Binder design against the restriction system protein Mrr-like N-terminal domain-containing protein from Mesorhizobium

Target sequence: MRTLEYDLIMPALKILADSEHPETGMTTAELAKKLREQIKPTAEDREPLQGRKDDRLSQVIRNLVSHRTLERRGLATYYKNPLTGRGHYRLTAMGNRTLSEARNDR

Starting minibinder sequence: MSEKEKNEELVNFLEDAVARFTAFKDKVLSLLKKSGAGNEEEIKEILDKYHNELWRAFEEADEQ

The two are predicted to dock like this:
């Protein structure tokens, strides 16, 4: 019973949609940070990685961001901001629709 | 060149290193899975350990 990468998709879409500048998106580091802040870890998620302060939840979050899971699913795009050189994610039209449908289907 | 500009270069380098290592990890694990070698999980844990170390360095530099 631990958080899987798949479980983070909808929370990640919400974080991107709620960002201060959704049209330009959010840096990869900030997305990972906000996911860590918002996901309630299970006992298994809190299992420490050996000799570190990191845990299994941190590993799953980093895998989501690094694998570009949102981009592979067509829900967000990765791009480098030309002014800063930093990688960003921003929602695609499909990502926005997916989030809206989840909120409205009730 | 200011210290902030040097740190931005470090952050960009580490972000790229994380991306390149992620691609490397995925390729290695894909090849192991196709080969049926049987040690895929052990190798994955080793690769994940280094992936997390790079991520932490990236995060620490970004926080400066």
């Amino acid at each position: 019973m631990r958080t899987l990468e798949y479980d983070l998709i909808m929370p990640a879409l919400k974080i991107l949609a709620d960002s201060e500048h959704p049209e330009t998106g959010m840096t990869t580091a900030e997305l990972a940070k906000k996911l860590r802040e918002q996901i309630k870890p299970t006992a298994e998620d809190r299992e420490p990685l050996q000799g570190r302060k990191d845990d299994r939840l941190s590993q799953v979050i980093r895998n989501l961001v690094s694998h570009r899971t949102l981009e592979r699913r067509g829900l967000a795009t990765y791009y480098k901001n030309p002014l800063t050189g930093r990688g960003h994610y921003r929602l695609t039209a499909m990502g926005n629709r997916t989030l809206s449908e989840a909120r409205n289907d009730r | 060149m200011s210290e902030k500009e040097k740190n931005e270069e470090l952050v960009n380098f580490l972000e790229d290193a994380v991306a390149r290592f992620t691609a490397f990890k995925d390729k290695v694990l894909s090849l192991l899975k196709k080969s049926g070698a049987g040690n895929e999980e052990e190798i994955k844990e080793i690769l994940d350990k280094y992936h997390n170390e790079l991520w932490r360095a990236f995060e620490e530099a970004d926080e400066q």

All structures and effects on binding were computed, not measured.

The first design carried p.Glu15Ala + p.Asp16Ser + p.Asn52Gly + p.Glu53Gln. In binder helix 1, Glu15 had hydrogen-bonded to target Thr28 and the Gly87 backbone and paired with Arg86, while Asp16 had paired with target Lys80. In helix 2, Asn52 had hydrogen-bonded to target Arg62, and Glu53 had no stable partner. Predicted binding was greatly reduced, and the start remained the running best. The binder could not be placed reliably, probably reflecting lost polar contacts and a helix loosened by glycine.

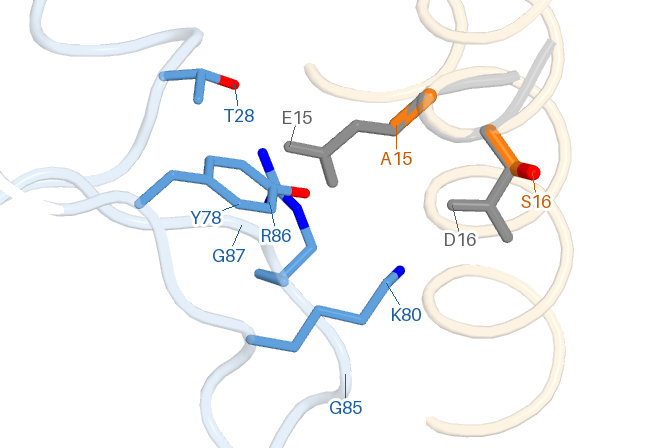
Changes p.Glu15Ala + p.Asp16Ser overlaid on the earlier pose near target Thr28, Lys80 and Arg86, with old side chains gray, new ones orange and target residues blue. Throughout, dashed lines are the polar contacts of just the one model drawn; some don't hold up in repeat predictions, and the text doesn't count them.

The change p.Lys25His replaced a helix 1 lysine that had hydrogen-bonded to target Asn63. It was predicted to impair binding and was dropped. No dependable pose emerged; the shorter, mostly neutral histidine may have lacked the necessary reach.

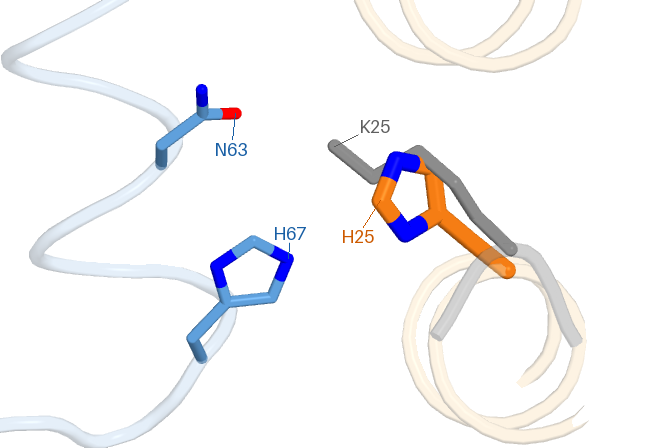
Change p.Lys25His near target Asn63 and His67.

Next, p.Val11Ile enlarged a helix 1 valine that had rested against target Arg86. This design was expected to be a weaker binder and was set aside. Its placement was uncertain, so crowding by the extra methyl group was only a possibility.

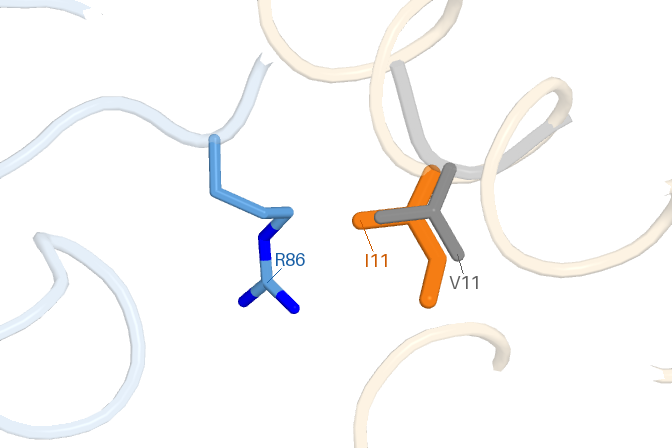
Change p.Val11Ile beside target Arg86.

Another design combined p.Thr22Tyr + p.Asp26Thr + p.Glu53Gln + p.Glu59Tyr. Binder Thr22 had lain against target Ser66 and His67, Asp26 had hydrogen-bonded to that histidine, and Glu59 had formed a salt bridge with target Arg62. The set was predicted to destabilize the complex severely and was discarded. The pose was unresolved, though tyrosine may have been too bulky at position 22.

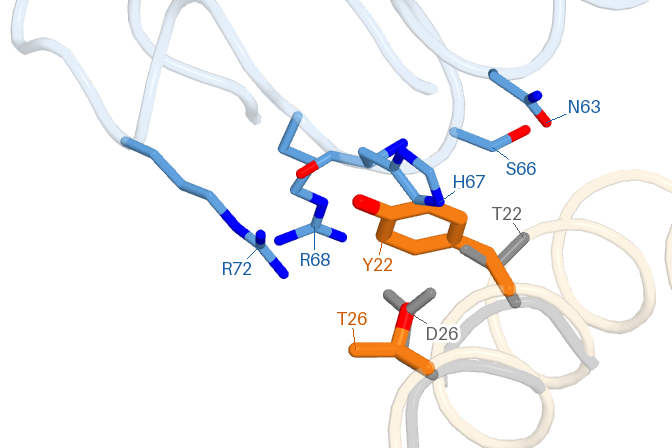
Changes p.Thr22Tyr + p.Asp26Thr overlaid on the earlier pose near target Ser66 and His67.

The set p.Glu15His + p.Asp16Val + p.Asp26Asn + p.Arg56Glu altered the binder's acidic partners for target Arg86, Lys80 and His67. It also replaced binder Arg56, which had paired with target Asp54 but sat near the like-charged Arg62. Predicted binding fell sharply, and none was kept. No convincing pose was found, plausibly because helix 1 had lost the acids that complemented a basic patch.

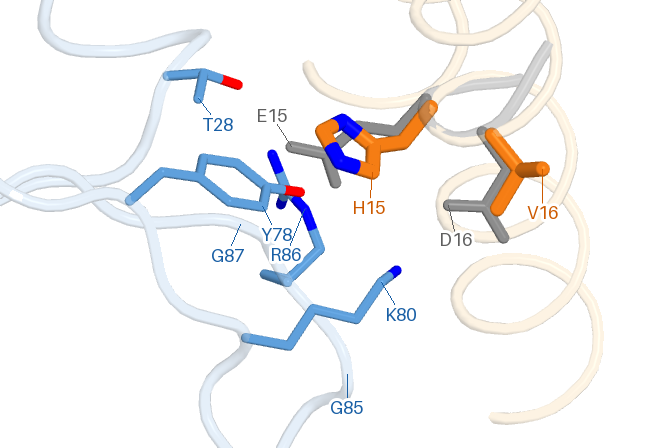
Changes p.Glu15His + p.Asp16Val overlaid on the earlier pose near target Thr28, Lys80 and Arg86.

In helix 2, p.Asp48Gln replaced an aspartate that had touched and hydrogen-bonded to target Gln59. Predicted binding was greatly improved, and this design became the running best. Gln48 still lay against Gln59, without the hydrogen bond. Binder His51 and Asn52 gained packing against target Arg62 and Gln59, respectively, while binder Lys25 switched its hydrogen bond from target Asn63 to His67, and binder Asp26 lost its bond to that histidine. A longer, neutral side chain may have been easier to bury, letting helix 2 settle closer.

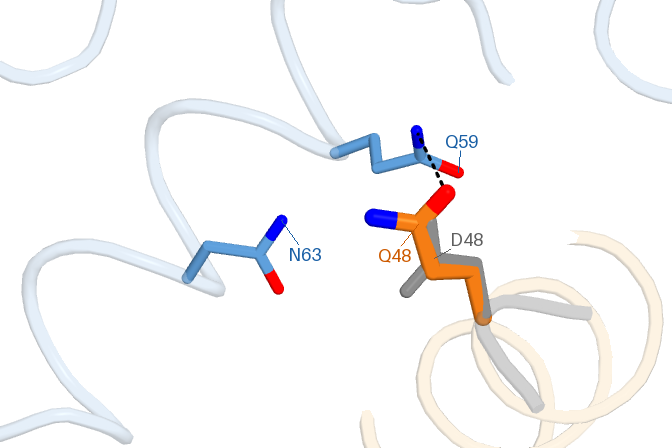
Change p.Asp48Gln near target Gln59 and Asn63.

On that background came p.Glu15Lys + p.Asp26Glu + p.Gln48Asp + p.Asp62Val. Binder Glu15 and Asp62 had both paired with target Arg86, Asp26 had grazed target His67, and Gln48 had met target Gln59. The design was expected to be a much weaker binder and was dropped. It had no reliable pose. Besides undoing the gain at position 48, it probably turned attraction to Arg86 into repulsion.

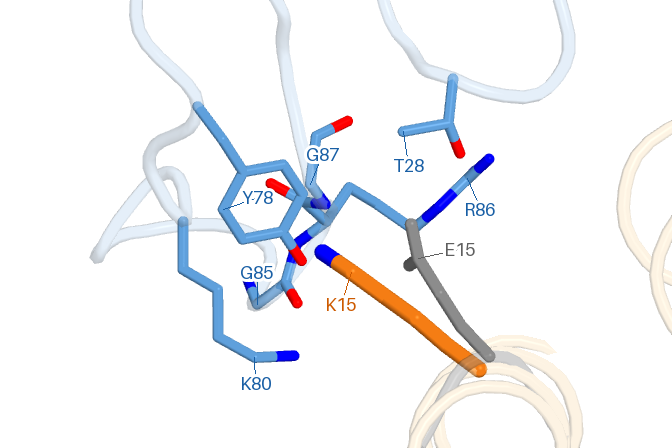
Change p.Glu15Lys overlaid on the earlier pose near target Thr28, Arg86 and Gly87.

The changes p.Val11Asp + p.Glu53Asp + p.Phe58Val involved binder Val11, which had contacted target Arg86, the unengaged Glu53, and Phe58, which had covered target Ala29. They were predicted to impair binding heavily and were not retained. The binder's position was unclear, but reduced hydrophobic packing was a reasonable explanation.

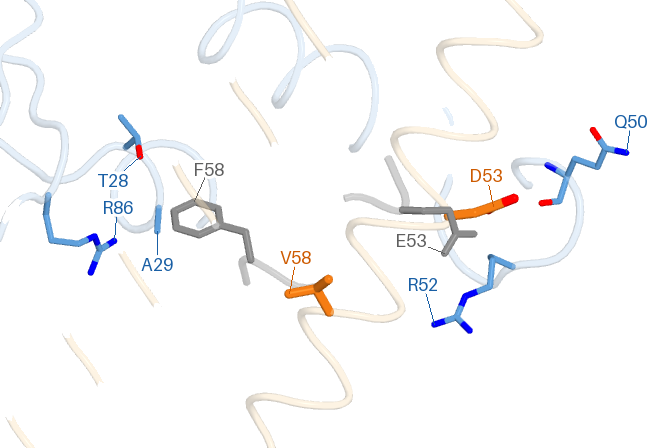
Changes p.Phe58Val + p.Glu53Asp overlaid on the earlier pose near target Ala29 and Arg52.

The single change p.Ala19Met lengthened a helix 1 residue that had made no lasting contact. Predicted binding was reduced, so the running best stood. Met19 reached target Ser66, Arg68 and Tyr78, and binder Thr22 and Gln48 gained hydrogen bonds. However, binder Glu15 lost its salt bridge to target Arg86, and Asn52 its hydrogen bond to target Arg62. In this background, accommodating methionine may have cost more than it returned.

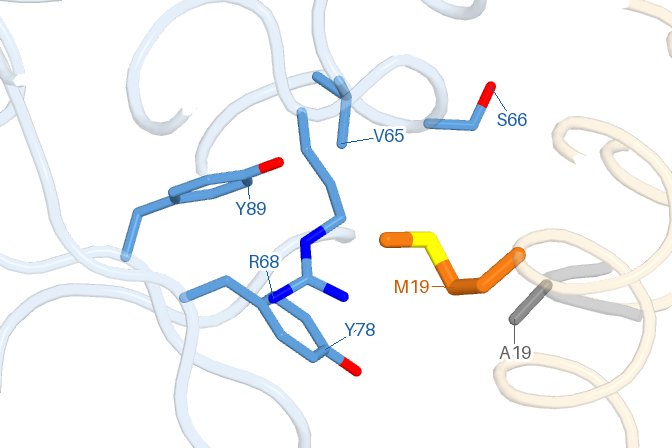
Change p.Ala19Met near target Ser66, Arg68 and Tyr78.

The following design held p.Thr22Gly + p.His51Ser + p.Arg56Asp. Binder Thr22 had touched target Ser66, and His51 had hydrogen-bonded to that serine and leaned on target Arg62. Binder Arg56 had paired with target Asp54, close to Arg52 and Arg62. The combination was predicted to destabilize the complex and was left behind. Asp56 formed a salt bridge with target Arg52 and Gly22 a backbone hydrogen bond with target Ser66, but Ser51 only skimmed the surface, and binder Asn12 and Glu15 lost hydrogen bonds. Lost packing and a more flexible helix may have outweighed the better charge match.

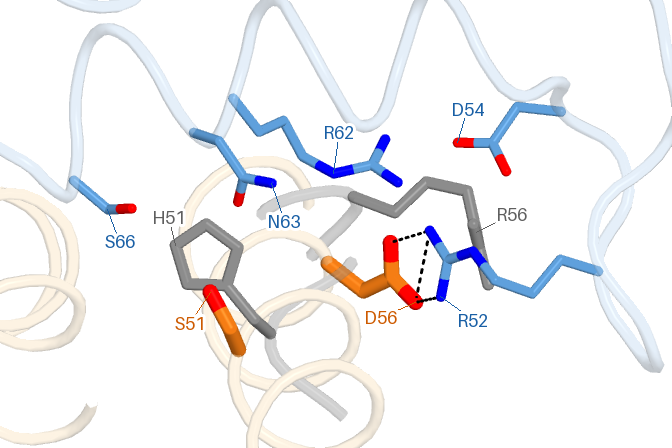
Changes p.Arg56Asp + p.His51Ser near target Arg52, Arg62 and Ser66.

With p.Glu15Phe + p.Gln48Met + p.Arg56Leu, hydrophobic residues replaced the binder's partners for target Arg86, Gln59 and Asp54, respectively. Predicted binding dropped steeply, and the changes were discarded. No trustworthy pose was obtained; one likely factor was that phenylalanine could not reproduce the hydrogen bonds of Glu15.

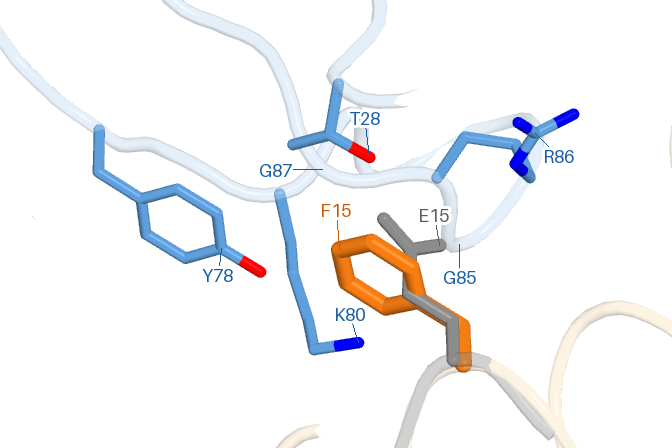
Change p.Glu15Phe overlaid on the earlier pose near target Thr28, Arg86 and Gly87.

The set p.Asn52Asp + p.Arg56Asp + p.Ala57Leu lay within helix 2. Binder Asn52 had touched target Leu49 and hydrogen-bonded to Gln59 and Arg62, binder Arg56 had paired with target Asp54 amid arginines, and Ala57 had no regular partner. The design was expected to be a stronger binder and became the running best. Asp52 kept the bond to target Gln59 and formed a salt bridge with Arg62, Asp56 paired with target Arg52, and Leu57 stayed out of contact. Binder Gln48 gained a hydrogen bond to target Asn63, although binder Glu15 and Glu59 lost their salt bridges. Acids probably suited this arginine-rich patch, but no change was tested alone.

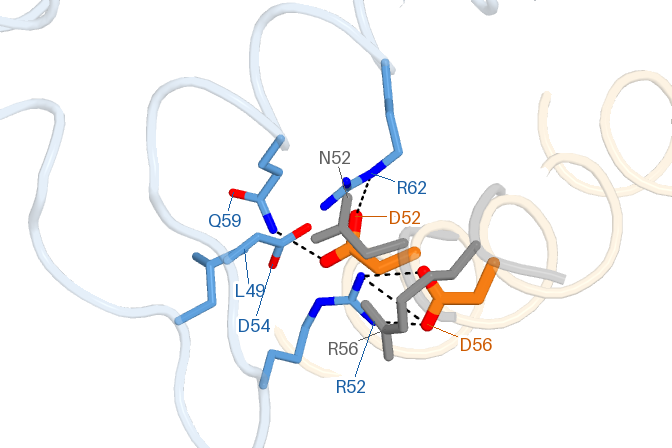
Changes p.Asn52Asp + p.Arg56Asp near target Arg52, Gln59 and Arg62.

Then came p.Glu8Arg + p.Lys25Glu + p.Asp52Ser. Binder Glu8 and Lys25 had brushed target Thr84 and His67, respectively, while Asp52 had engaged target Arg52, Gln59 and Arg62. Predicted binding was much reduced, and the set was dropped. Arg8 remained peripheral and Glu25 hydrogen-bonded to target His67. Ser52 offered target Arg62 a hydrogen bond in place of the salt bridge and no longer bonded to Gln59, which likely contributed to the decline.

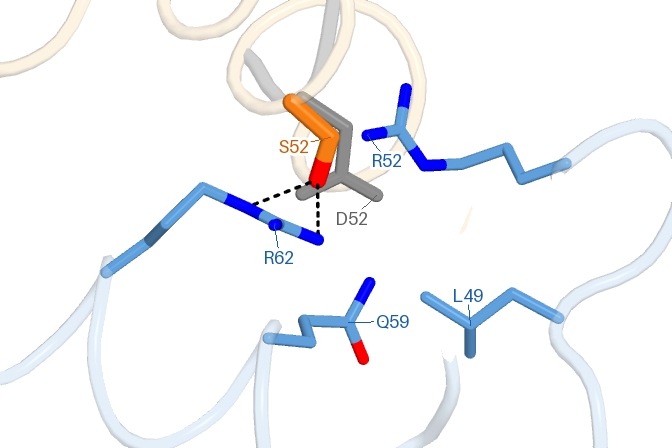
Change p.Asp52Ser near target Arg52, Gln59 and Arg62.

In p.Asp26Met + p.Asn39Gln + p.His51Ser, binder Asp26 had lightly touched target His67, loop residue Asn39 had no partner, and His51 had engaged target Arg62 and Ser66. The changes were predicted to impair binding greatly and were not kept. Met26 lay against target His67 and Arg72, but Gln39 and Ser51 made no persistent contact, and binder Trp55 lost its hydrogen bond to target Ser66. Removing the histidine ring was a plausible cause, though not an isolated one.

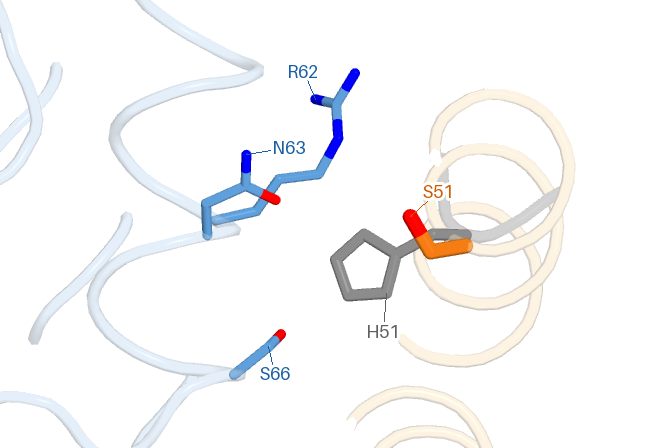
Change p.His51Ser near target Arg62, Asn63 and Ser66.

A further design carried p.Val18His + p.Gln48Leu + p.Trp55Tyr. Binder Val18 had grazed target Ser66, and Gln48 had engaged target Gln59 and Asn63. Binder Trp55 had spanned target Ala32, Arg62 and Val65 and hydrogen-bonded to Ser66. This was expected to be a far weaker binder and was set aside. Its pose was uncertain, but tyrosine may have underfilled the tryptophan's site, and leucine lacked glutamine's hydrogen-bonding amide.

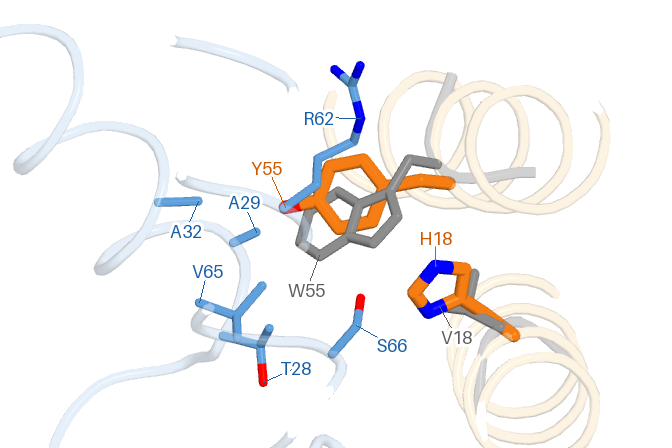
Changes p.Trp55Tyr + p.Val18His near target Ala32, Arg62, Val65 and Ser66.

On its own, p.Phe58Met replaced the helix 2 ring that had covered target Ala29. It was predicted to destabilize the complex substantially, so phenylalanine stayed. Met58 made no sustained contact, binder Trp55 lost its packing against target Ala32 and its bond to Ser66, and binder Glu15 lost its bond to target Thr28. The rigid ring seemed to support neighbouring contacts in a way that flexible methionine could not.

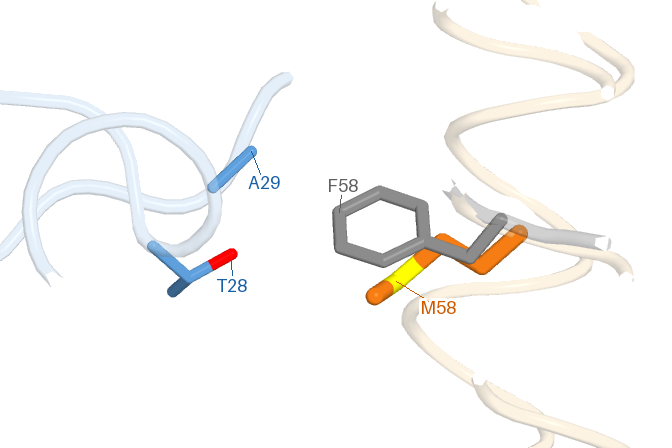
Change p.Phe58Met near target Thr28 and Ala29.

The changes p.Asn12Trp + p.Glu15Val + p.His51Ser followed. Binder Asn12 had hydrogen-bonded to the target's Thr84 backbone, Glu15 to target Thr28 and Gly87, and His51 to target Ser66. Predicted binding was severely reduced, leaving the running best in place. The binder found no well-defined position, perhaps because both helices had lost polar anchors.

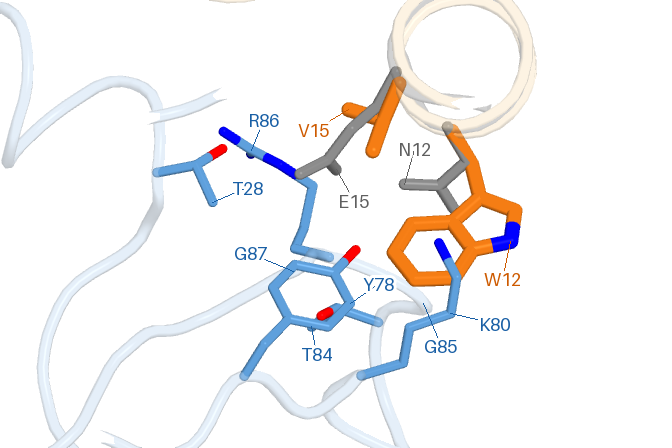
Changes p.Asn12Trp + p.Glu15Val overlaid on the earlier pose near target Thr28, Thr84 and Gly87.

Another combination was p.Val11Ala + p.Val18Ala + p.Asp56Asn + p.Glu59Pro. Binder Val11 had met target Arg86, Val18 had skimmed target Ser66, Asp56 had paired with target Arg52, and Glu59 was by then unengaged. The set was predicted to impair binding sharply and was discarded. No clear pose resulted; proline probably disrupted helix 2, compounding the loss of charge and packing.

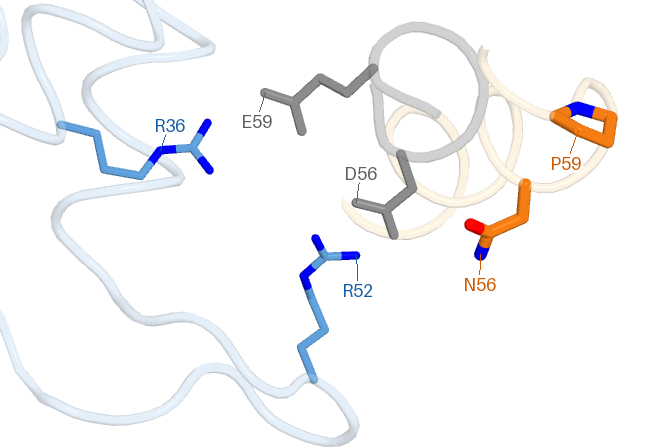
Changes p.Asp56Asn + p.Glu59Pro overlaid on the earlier pose near target Arg36 and Arg52.

The set p.Glu9Ala + p.Ala19Met + p.Asp26Met + p.Val28Thr lay within helix 1. Binder Ala19 and Asp26 had only brushed target Arg68 and His67, respectively, and Glu9 and Val28 had no stable partners. It was predicted to improve binding and became the running best. Met19 nestled against target Ser66, Arg68 and Tyr78, and Met26 against target His67, while binder Ala9 and Thr28 stayed out of contact. Binder Trp55 traded its hydrogen bond to target Ser66 for packing, and His51 lost its packing there. The methionines may have helped by covering more surface. Yet p.Ala19Met alone had reduced predicted binding earlier, so any benefit from it presumably depended on the accompanying changes or the altered helix 2.

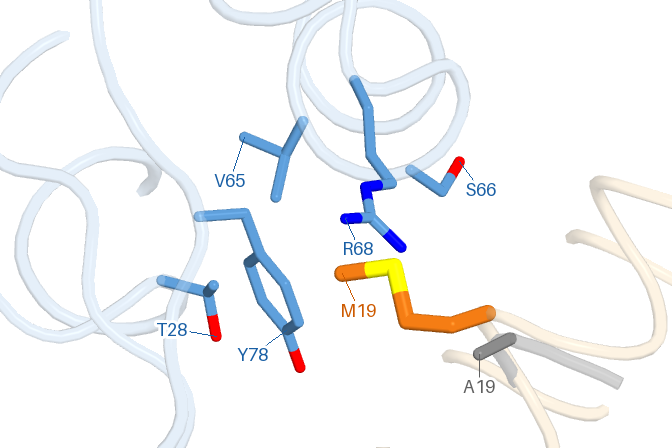
Change p.Ala19Met near target Ser66, Arg68 and Tyr78.

This design was the best overall and was expected to be a much stronger binder than the start. It carried p.Glu9Ala + p.Ala19Met + p.Asp26Met + p.Val28Thr + p.Asp48Gln + p.Asn52Asp + p.Arg56Asp + p.Ala57Leu.

Final sequence: MSEKEKNEALVNFLEDAVMRFTAFKMKTLSLLKKSGAGNEEEIKEILQKYHDELWDLFEEADEQ

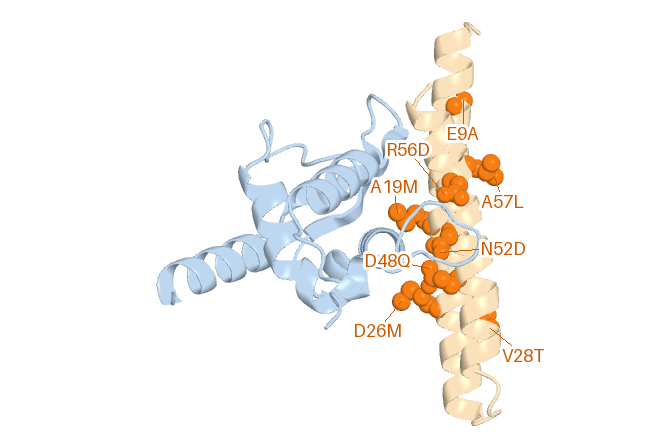
The whole final complex, with the target pale blue, the binder pale orange and side chains that differ from the start as orange spheres.

On binder helix 2, the predictions favored neutral glutamine at 48 beside target Gln59 and Asn63, and acids at 52 and 56 facing target Arg62 and Arg52. They also favored keeping the binder's rings: His51 and Trp55 at target Arg62 and Ser66, and Phe58, which methionine could not replace. On helix 1, they favored Val11 against target Arg86, with Asn12 and Glu15 hydrogen-bonding to the nearby target backbone and Glu15 also to target Thr28; binder Asp62 supplied the salt bridge to Arg86 from helix 2. Methionines at 19 and 26 were favored only in the final combination. The predictions disfavored isoleucine at 11 and histidine at 25 individually, as well as combinations that replaced Glu15, shrank His51 or Trp55, neutralized Asp52 or Asp56, or put glycine or proline into a helix.